Editing a minibinder against an AMP-binding enzyme C-terminal domain

The starting design is an 88-residue helical minibinder that sits across loops and a short stretch of strand on its target, an AMP-binding enzyme C-terminal domain-containing protein from an Actinomycetes bacterium. All structures and effects on binding here are computed, resting on a model's assessment of the interface, and none is measured.

Target sequence: MVRCSSGPSPNVIPKEVEEVLDALDGVLESAVVGRPDADFGEVVVAVVVGEPGVTVDPEVLRLKARERLAGFKVPKQVLIVDELPRNALGKVEKARIRGDLAGLDADPNGLARMA

Starting binder sequence: GLRRAFRRIRRQFARDARRAAAIENRLERLKAYFQAVVKFRRDLVDLQERAVEAGDPELAEEFRAAAFRKLMLEFFVQRKIDRVEAAQ

The binder's Ala21, on helix 1, and Arg29, Leu30 and Tyr33, on helix 2, gather around the target's Pro52, while the binder's Arg26 forms salt bridges with the target's Asp25 and Glu51. Helix 3 covers the rest of the site. Its earlier turns meet the target's Glu83 and the loop from Arg86 to Gly90, and its later turns run along target residues Asp22 to Glu29. Edits always refer to binder positions, and each variant is built on the running best and compared with it.

1. What does A21W do on helix 1? It is predicted to impair binding severely. The original alanine rests against the target's Pro52, but with tryptophan the model cannot place the binder reliably, so there are no new contacts to interpret. The large, rigid indole may be more than this spot can hold.

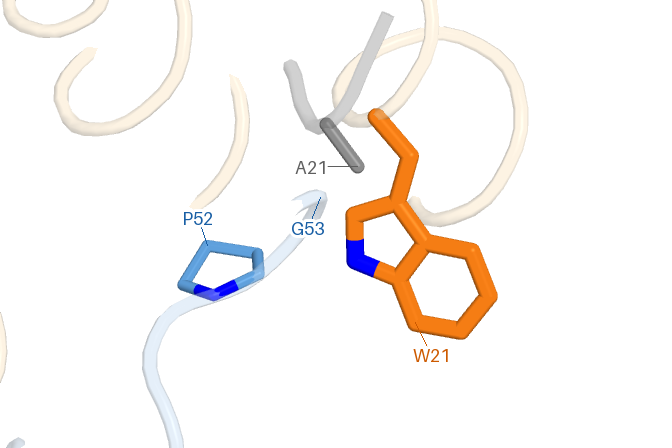
A21W beside the target's Pro52 and Gly53, with the old side chain in gray, the new one in orange and target residues in blue. The close-ups each come from a single predicted structure, whose polar contacts are dashed; the description keeps to bonds found in a majority of the models.

2. How does the charge reversal R15E, also on helix 1, fare? The variant ranks about level with the starting design. Neither arginine nor glutamate makes lasting contact with the target, which probably explains why the sign of the charge matters so little here. The edit is not kept.

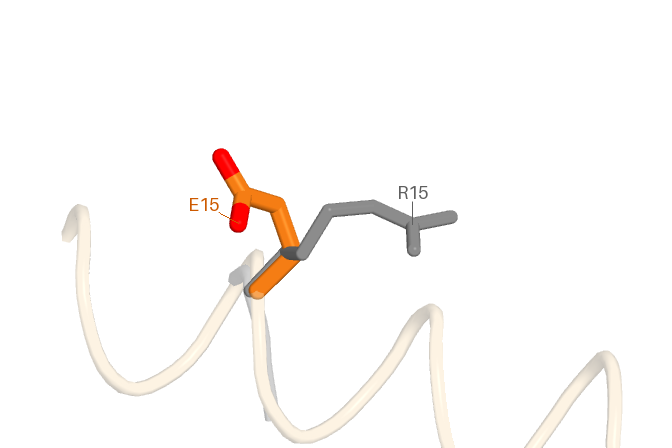
R15E, with no target residue near enough to be drawn.

3. What follows from R69K on helix 3? Predicted affinity is essentially unchanged. Arginine lies against the target's Arg86, and lysine does the same while adding a hydrogen bond to that residue's backbone. Both side chains are long and positive, and the extra bond brings no evident benefit, so Arg69 stays.

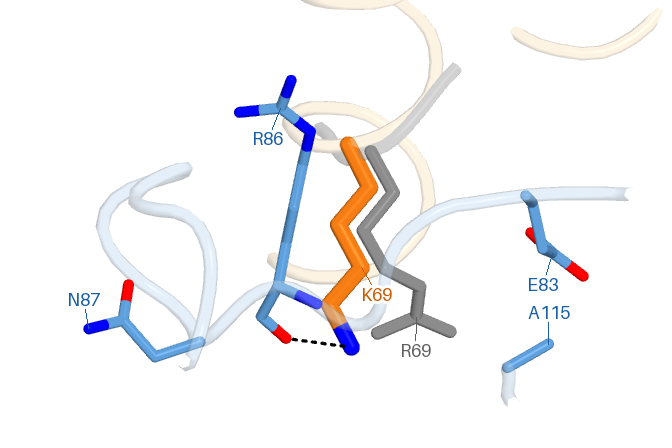
R69K with the target's Glu83, Arg86 and Asn87.

4. Where does M72A, in the middle of helix 3, leave the design? It comes out ahead in the prediction and becomes the running best. Methionine touches the target's Arg86 and Gly90, whereas alanine reaches only Arg86. The binder's Arg26 and Arg79 also lose their close packing with the target's Asp25 and Asp22, respectively. Lost contacts alone do not explain a gain, but a small side chain that favors helices may let helix 3 settle more easily against the loop.

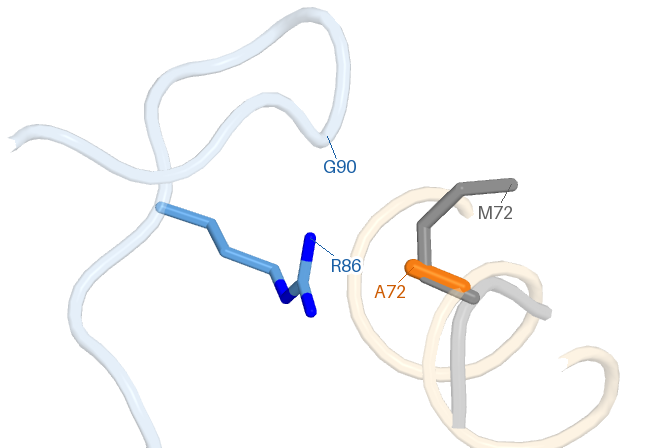
M72A facing the target's Arg86 and Gly90.

5. What happens with Y33M on helix 2? Predicted affinity falls sharply. Tyrosine lies against the target's Pro52, while the methionine variant yields no dependable model of the complex. Aromatic rings often stack well against proline, and a flexible chain may be a poor substitute for that flat surface.

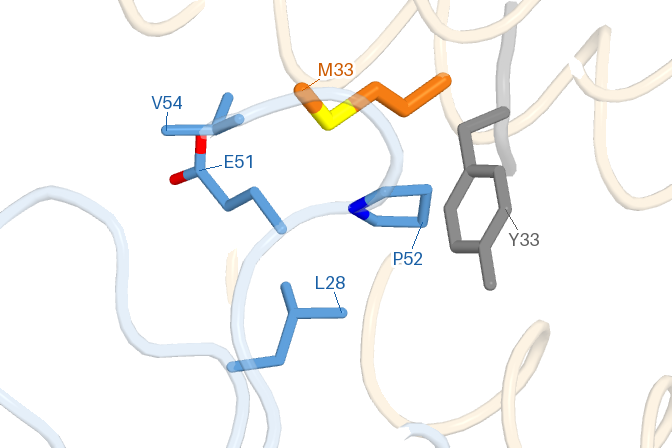
Y33M among the target's Leu28, Glu51, Pro52 and Val54.

6. How does R29M, a turn earlier on helix 2, compare? It ranks far lower than the running best. Arginine both touches the target's Pro52 and hydrogen-bonds to its backbone, while methionine preserves only the touch. The binder's Leu30 also slips off Pro52, though its Arg26 regains packing with the target's Asp25. The hydrogen bond may be what holds this helix in position.

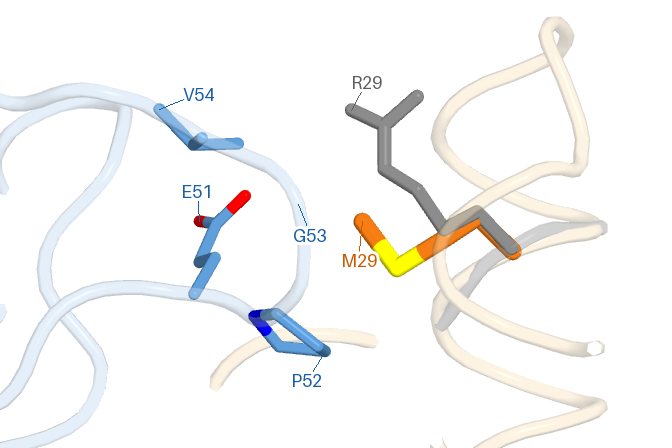
R29M with the target's loop from Glu51 to Val54.

7. And R29G, which removes that side chain altogether? This too is predicted to impair binding greatly. Glycine makes no persistent target contact, and the binder's Leu30 again loses the target's Pro52. Glycine can also destabilize a helix, but the shared feature of the two replacements is that neither side chain can supply arginine's hydrogen bond.

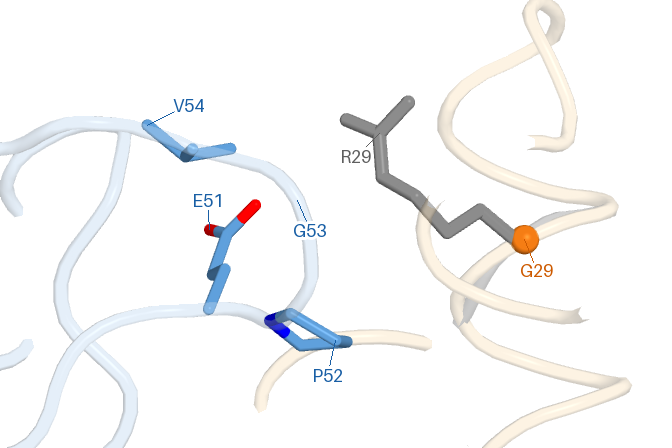
R29G near the target's Glu51, Pro52, Gly53 and Val54.

8. What is the effect of L30H, the next position along? The variant comes out far behind in the prediction. Histidine touches the target's Glu51 and Pro52, just as leucine does. Elsewhere the binder's Lys80 gains a salt bridge with Glu51, and its Ala21 loses contact with Pro52. A flat, polar imidazole may fit this patch less well than branched, nonpolar leucine, even with the same neighbors.

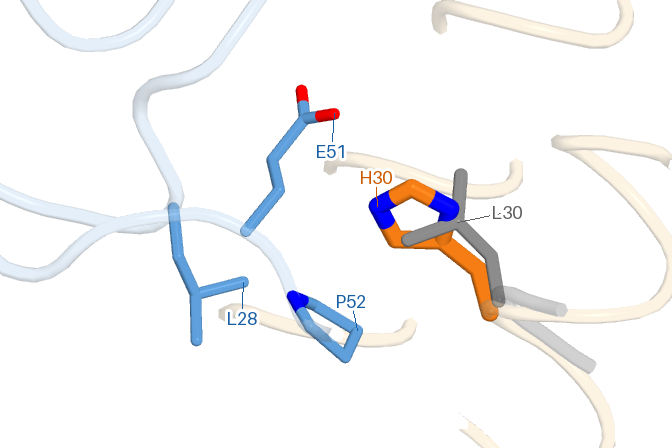
L30H beside the target's Leu28, Glu51 and Pro52.

9. Back on helix 1, what comes of A21N? Predicted affinity falls. Asparagine keeps alanine's contact with the target's Pro52 and extends to Gly53, hydrogen-bonding to its backbone. Meanwhile the binder's Arg29 stops lying against Pro52, and its Leu30 loses the target's Glu51. The local gain seems not to offset a shift in the neighboring contacts.

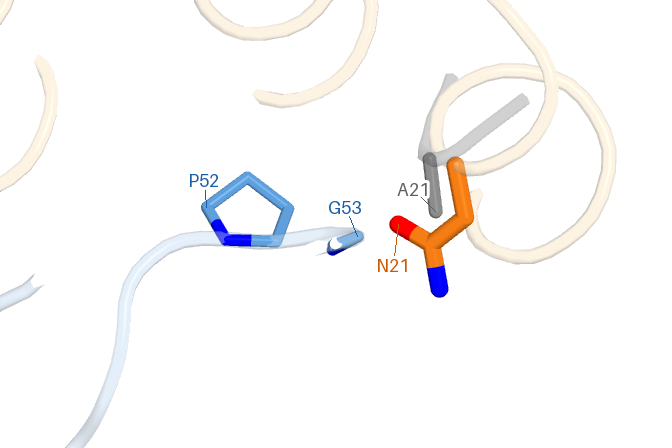
A21N next to the target's Pro52 and Gly53.

10. What about A21I at the same position? The prediction shows no real difference, and alanine stays. Isoleucine reaches the target's Gly53 as well as Pro52. The same Arg29 and Leu30 contacts disappear as with asparagine, along with the salt bridge from the binder's Lys70 to the target's Glu83. Those losses therefore cannot fully explain asparagine's result, and isoleucine's added nonpolar contact may compensate for them here.

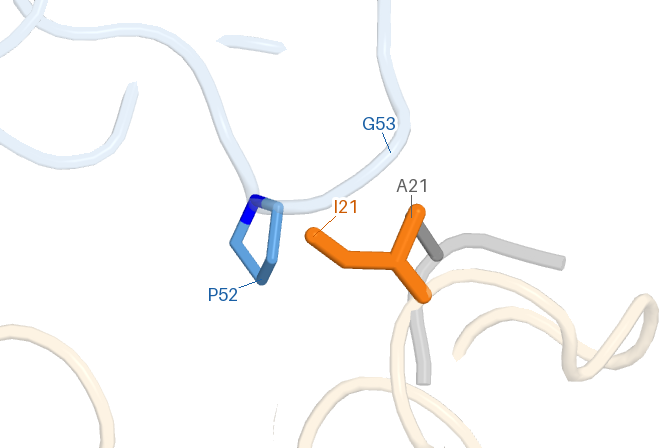
A21I alongside the target's Pro52 and Gly53.

11. How does F68N on helix 3 turn out? It is predicted to improve binding, and the running best now carries M72A/F68N. Phenylalanine leans on the target's Leu89. Asparagine keeps that contact and adds a hydrogen bond to the backbone of the target's Ala88, while the binder's Arg64 gives up its own bond to that backbone. A compact amide may suit this loop better than a bulky ring, since it can both touch the loop and bond to it.

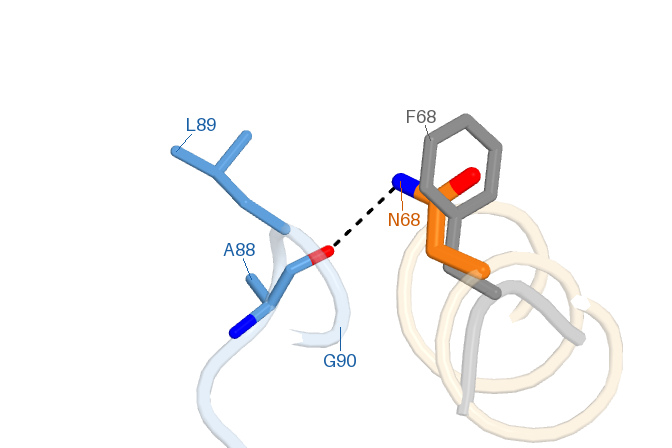
F68N against the target's Ala88, Leu89 and Gly90.

12. What does A72D bring, opposite the target's Arg86? Predicted affinity drops steeply. Alanine simply touches Arg86, whereas aspartate also forms a salt bridge with it and reaches the target's Gly90. That looks attractive, but stripping water from a carboxylate in a close fit may cost more than the bridge returns, and aspartate favors helices less than alanine does.

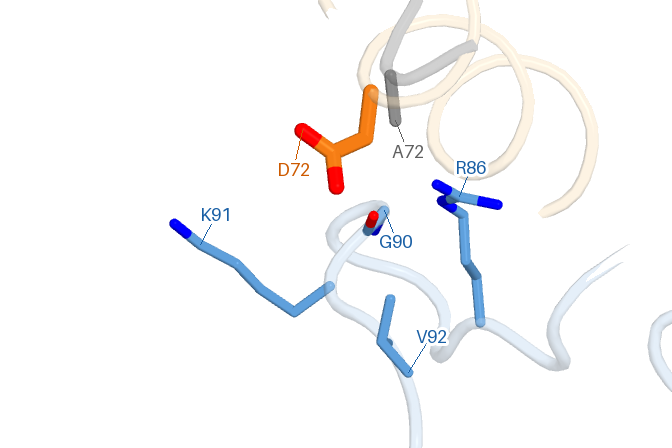
A72D with the target's Arg86, Gly90, Lys91 and Val92.

13. What happens with K80L, late in helix 3? The variant ranks much lower. Lysine hydrogen-bonds to the backbone of the target's Asp22, Leu24 and Val27, and lies against Leu28 and Glu51. Leucine retains only the Glu51 contact. Helix 2 loosens too, losing the bridge from Arg26 to the target's Asp25 and the packing of Arg29 and Leu30 with the target's Pro52 and Glu51, respectively. Lysine's ammonium group probably anchors the binder among backbone carbonyls, which a hydrocarbon cannot do.

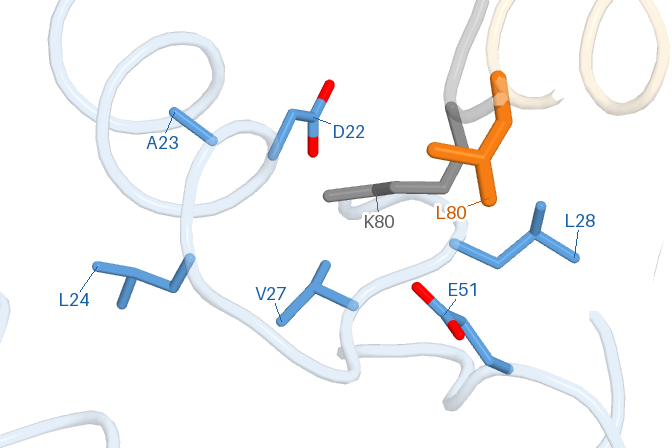
K80L among the target's Asp22, Ala23, Leu24, Val27, Leu28 and Glu51.

14. How does L30H fare now that F68N is present? It again comes out behind in the prediction, though less severely. Histidine still matches leucine's contacts with the target's Glu51 and Pro52, and the binder's Ala21 once more loses Pro52. The repeat supports the idea that histidine disturbs the fit around the proline.

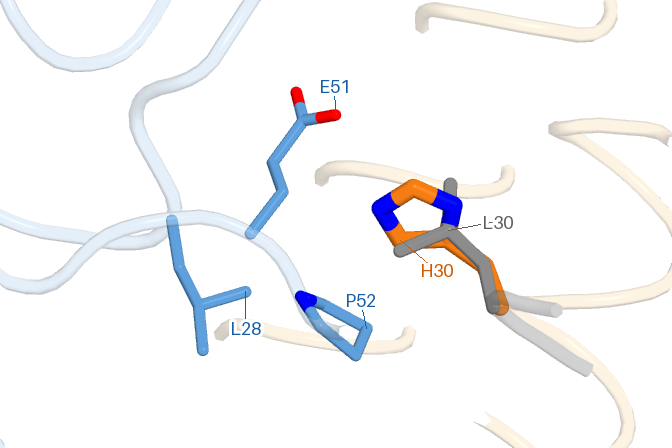
L30H near the target's Leu28, Glu51 and Pro52.

15. And how does R69K do on the M72A/F68N design? Its predicted affinity holds steady, and the edit is not adopted. Lysine rests against the target's Arg86 as arginine does, this time without the backbone hydrogen bond. The two residues appear interchangeable whether or not that bond forms.

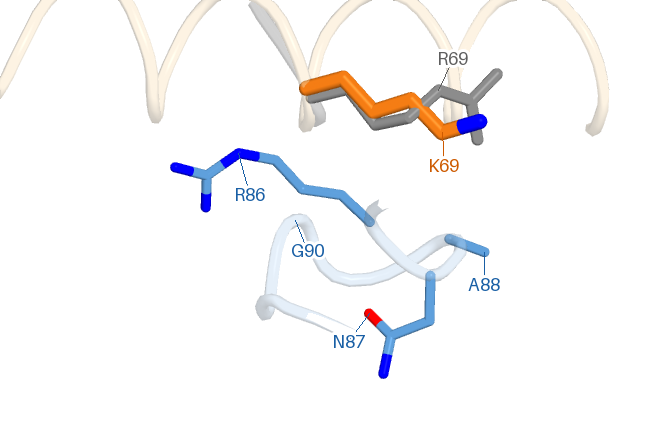
R69K by the target's Arg86, Asn87, Ala88 and Gly90.

16. What does A21L do? It is predicted to impair binding. Leucine touches the target's Pro52 as alanine does, but the binder's Arg29 shifts its packing from Pro52 to Gly53, and its Phe76 picks up the target's Leu28. The contacts do not clearly show why leucine loses ground where isoleucine did not. Side-chain shape may matter, although the two were tested on different backgrounds.

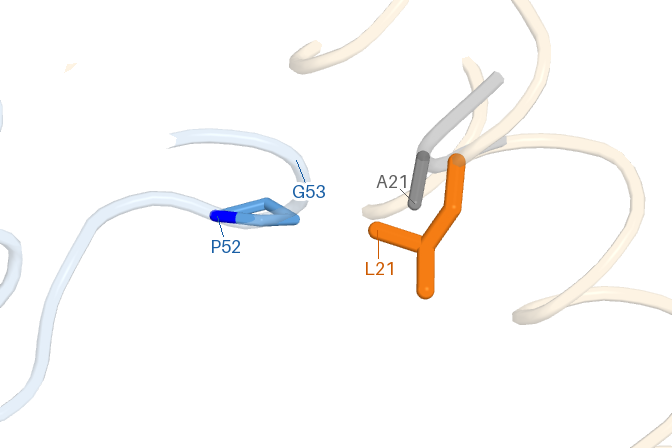
A21L close to the target's Pro52 and Gly53.

17. What is the result of R83K, near the end of helix 3? Predicted affinity declines. Arginine hydrogen-bonds to the backbone of the target's Asp22 and rests against Ala23, whereas lysine has only a bond to the Ala23 backbone. The charge is preserved, so arginine's reach and broad guanidinium group are the likelier advantage at this end of a target helix.

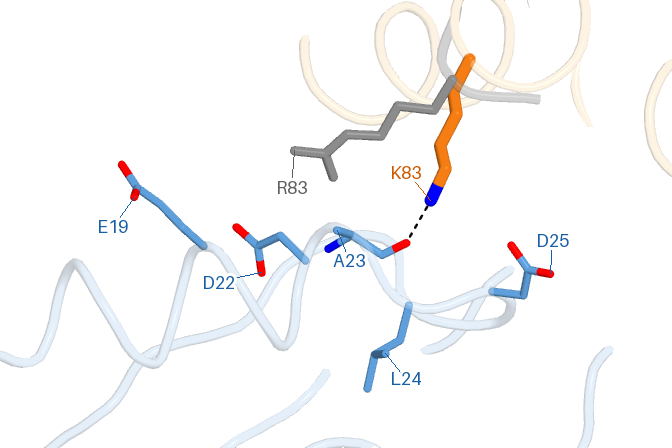
R83K with the target's Glu19 and the stretch from Asp22 to Asp25.

18. How does Y33F, which removes a hydroxyl, compare? It ranks about even with the running best, so tyrosine remains. Phenylalanine keeps the contact with the target's Pro52. Set beside the methionine variant, this suggests that the aromatic ring does the work and the hydroxyl adds little.

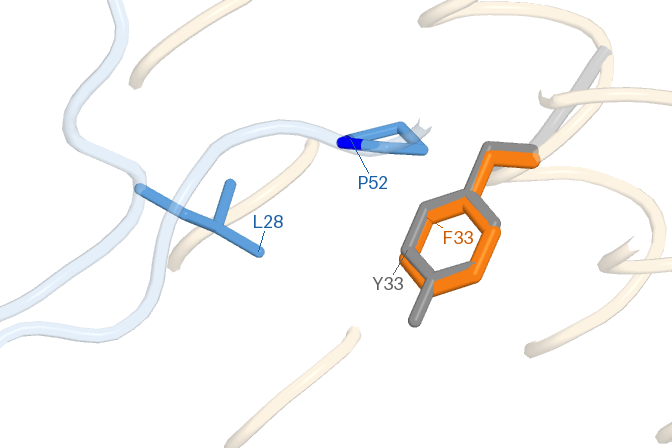
Y33F beside the target's Leu28 and Pro52.

19. What comes of F76S on helix 3? The variant ranks higher and becomes the running best. Phenylalanine lies against the target's Glu29, and serine keeps that contact while adding a hydrogen bond. The binder's Ala72 now reaches the target's Gly90, though its Arg79 loses the salt bridge with the target's Asp22. A hydroxyl is plausibly a better partner for glutamate than a nonpolar ring, and its small size may let the helix sit closer.

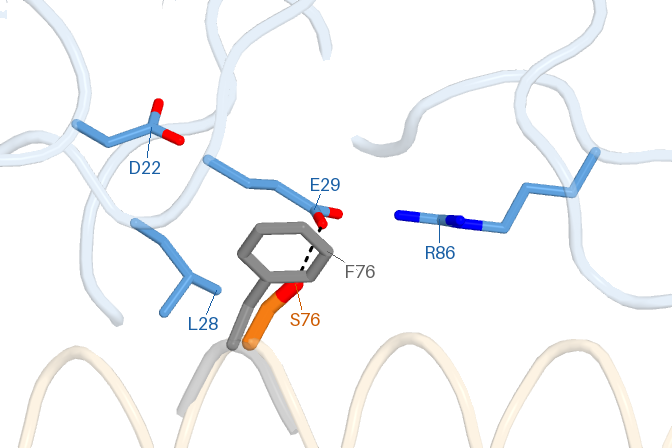
F76S with the target's Asp22, Leu28, Glu29 and Arg86.

The best design overall is M72A/F68N/F76S. It ranks far higher than the starting design in the prediction, and its interface is modelled with confidence.

Final binder sequence: GLRRAFRRIRRQFARDARRAAAIENRLERLKAYFQAVVKFRRDLVDLQERAVEAGDPELAEEFRAAANRKLALEFSVQRKIDRVEAAQ

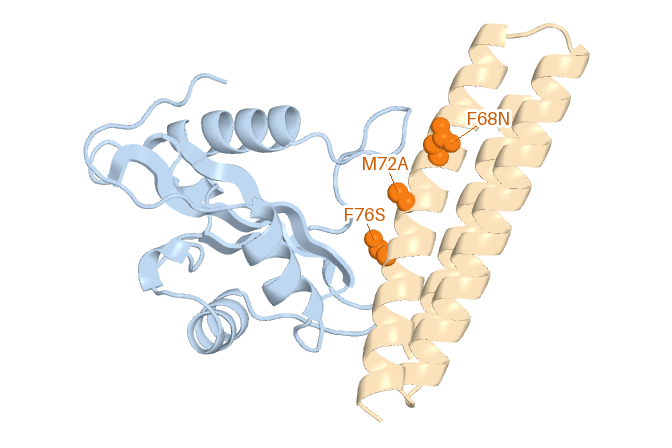
The whole final complex, with the target in pale blue, the binder in pale orange and the side chains that differ from the start as orange spheres.

So what does this target want from a binder? Around its Pro52, the predictions favor an aromatic ring at binder position 33, nonpolar leucine at 30, and arginine at 29 to bond with the backbone. Alanine is enough at 21, where isoleucine is tolerated. Along the target's Asp22 to Val27, they favor Lys80 and Arg83 as hydrogen-bond donors to the backbone. The binder's Arg26, bridging to the target's Asp25 and Glu51, and its Val77, against the target's Leu28, also belong to the modelled interface, though neither was edited.

On the middle of helix 3, the predictions favor smaller, uncharged side chains: asparagine at 68 for the target's Ala88 backbone, alanine at 72 against its Arg86 and Gly90, and serine at 76 for its Glu29. Position 69 accepts arginine or lysine. They argue against removing the backbone bonds at 29 or 80, trading the ring at 33 for methionine, and placing histidine at 30, aspartate at 72, lysine at 83, or tryptophan, asparagine or leucine at 21. A new hydrogen bond or salt bridge is not enough by itself to raise predicted affinity, and the side chain that makes it also seems to need to suit its surroundings.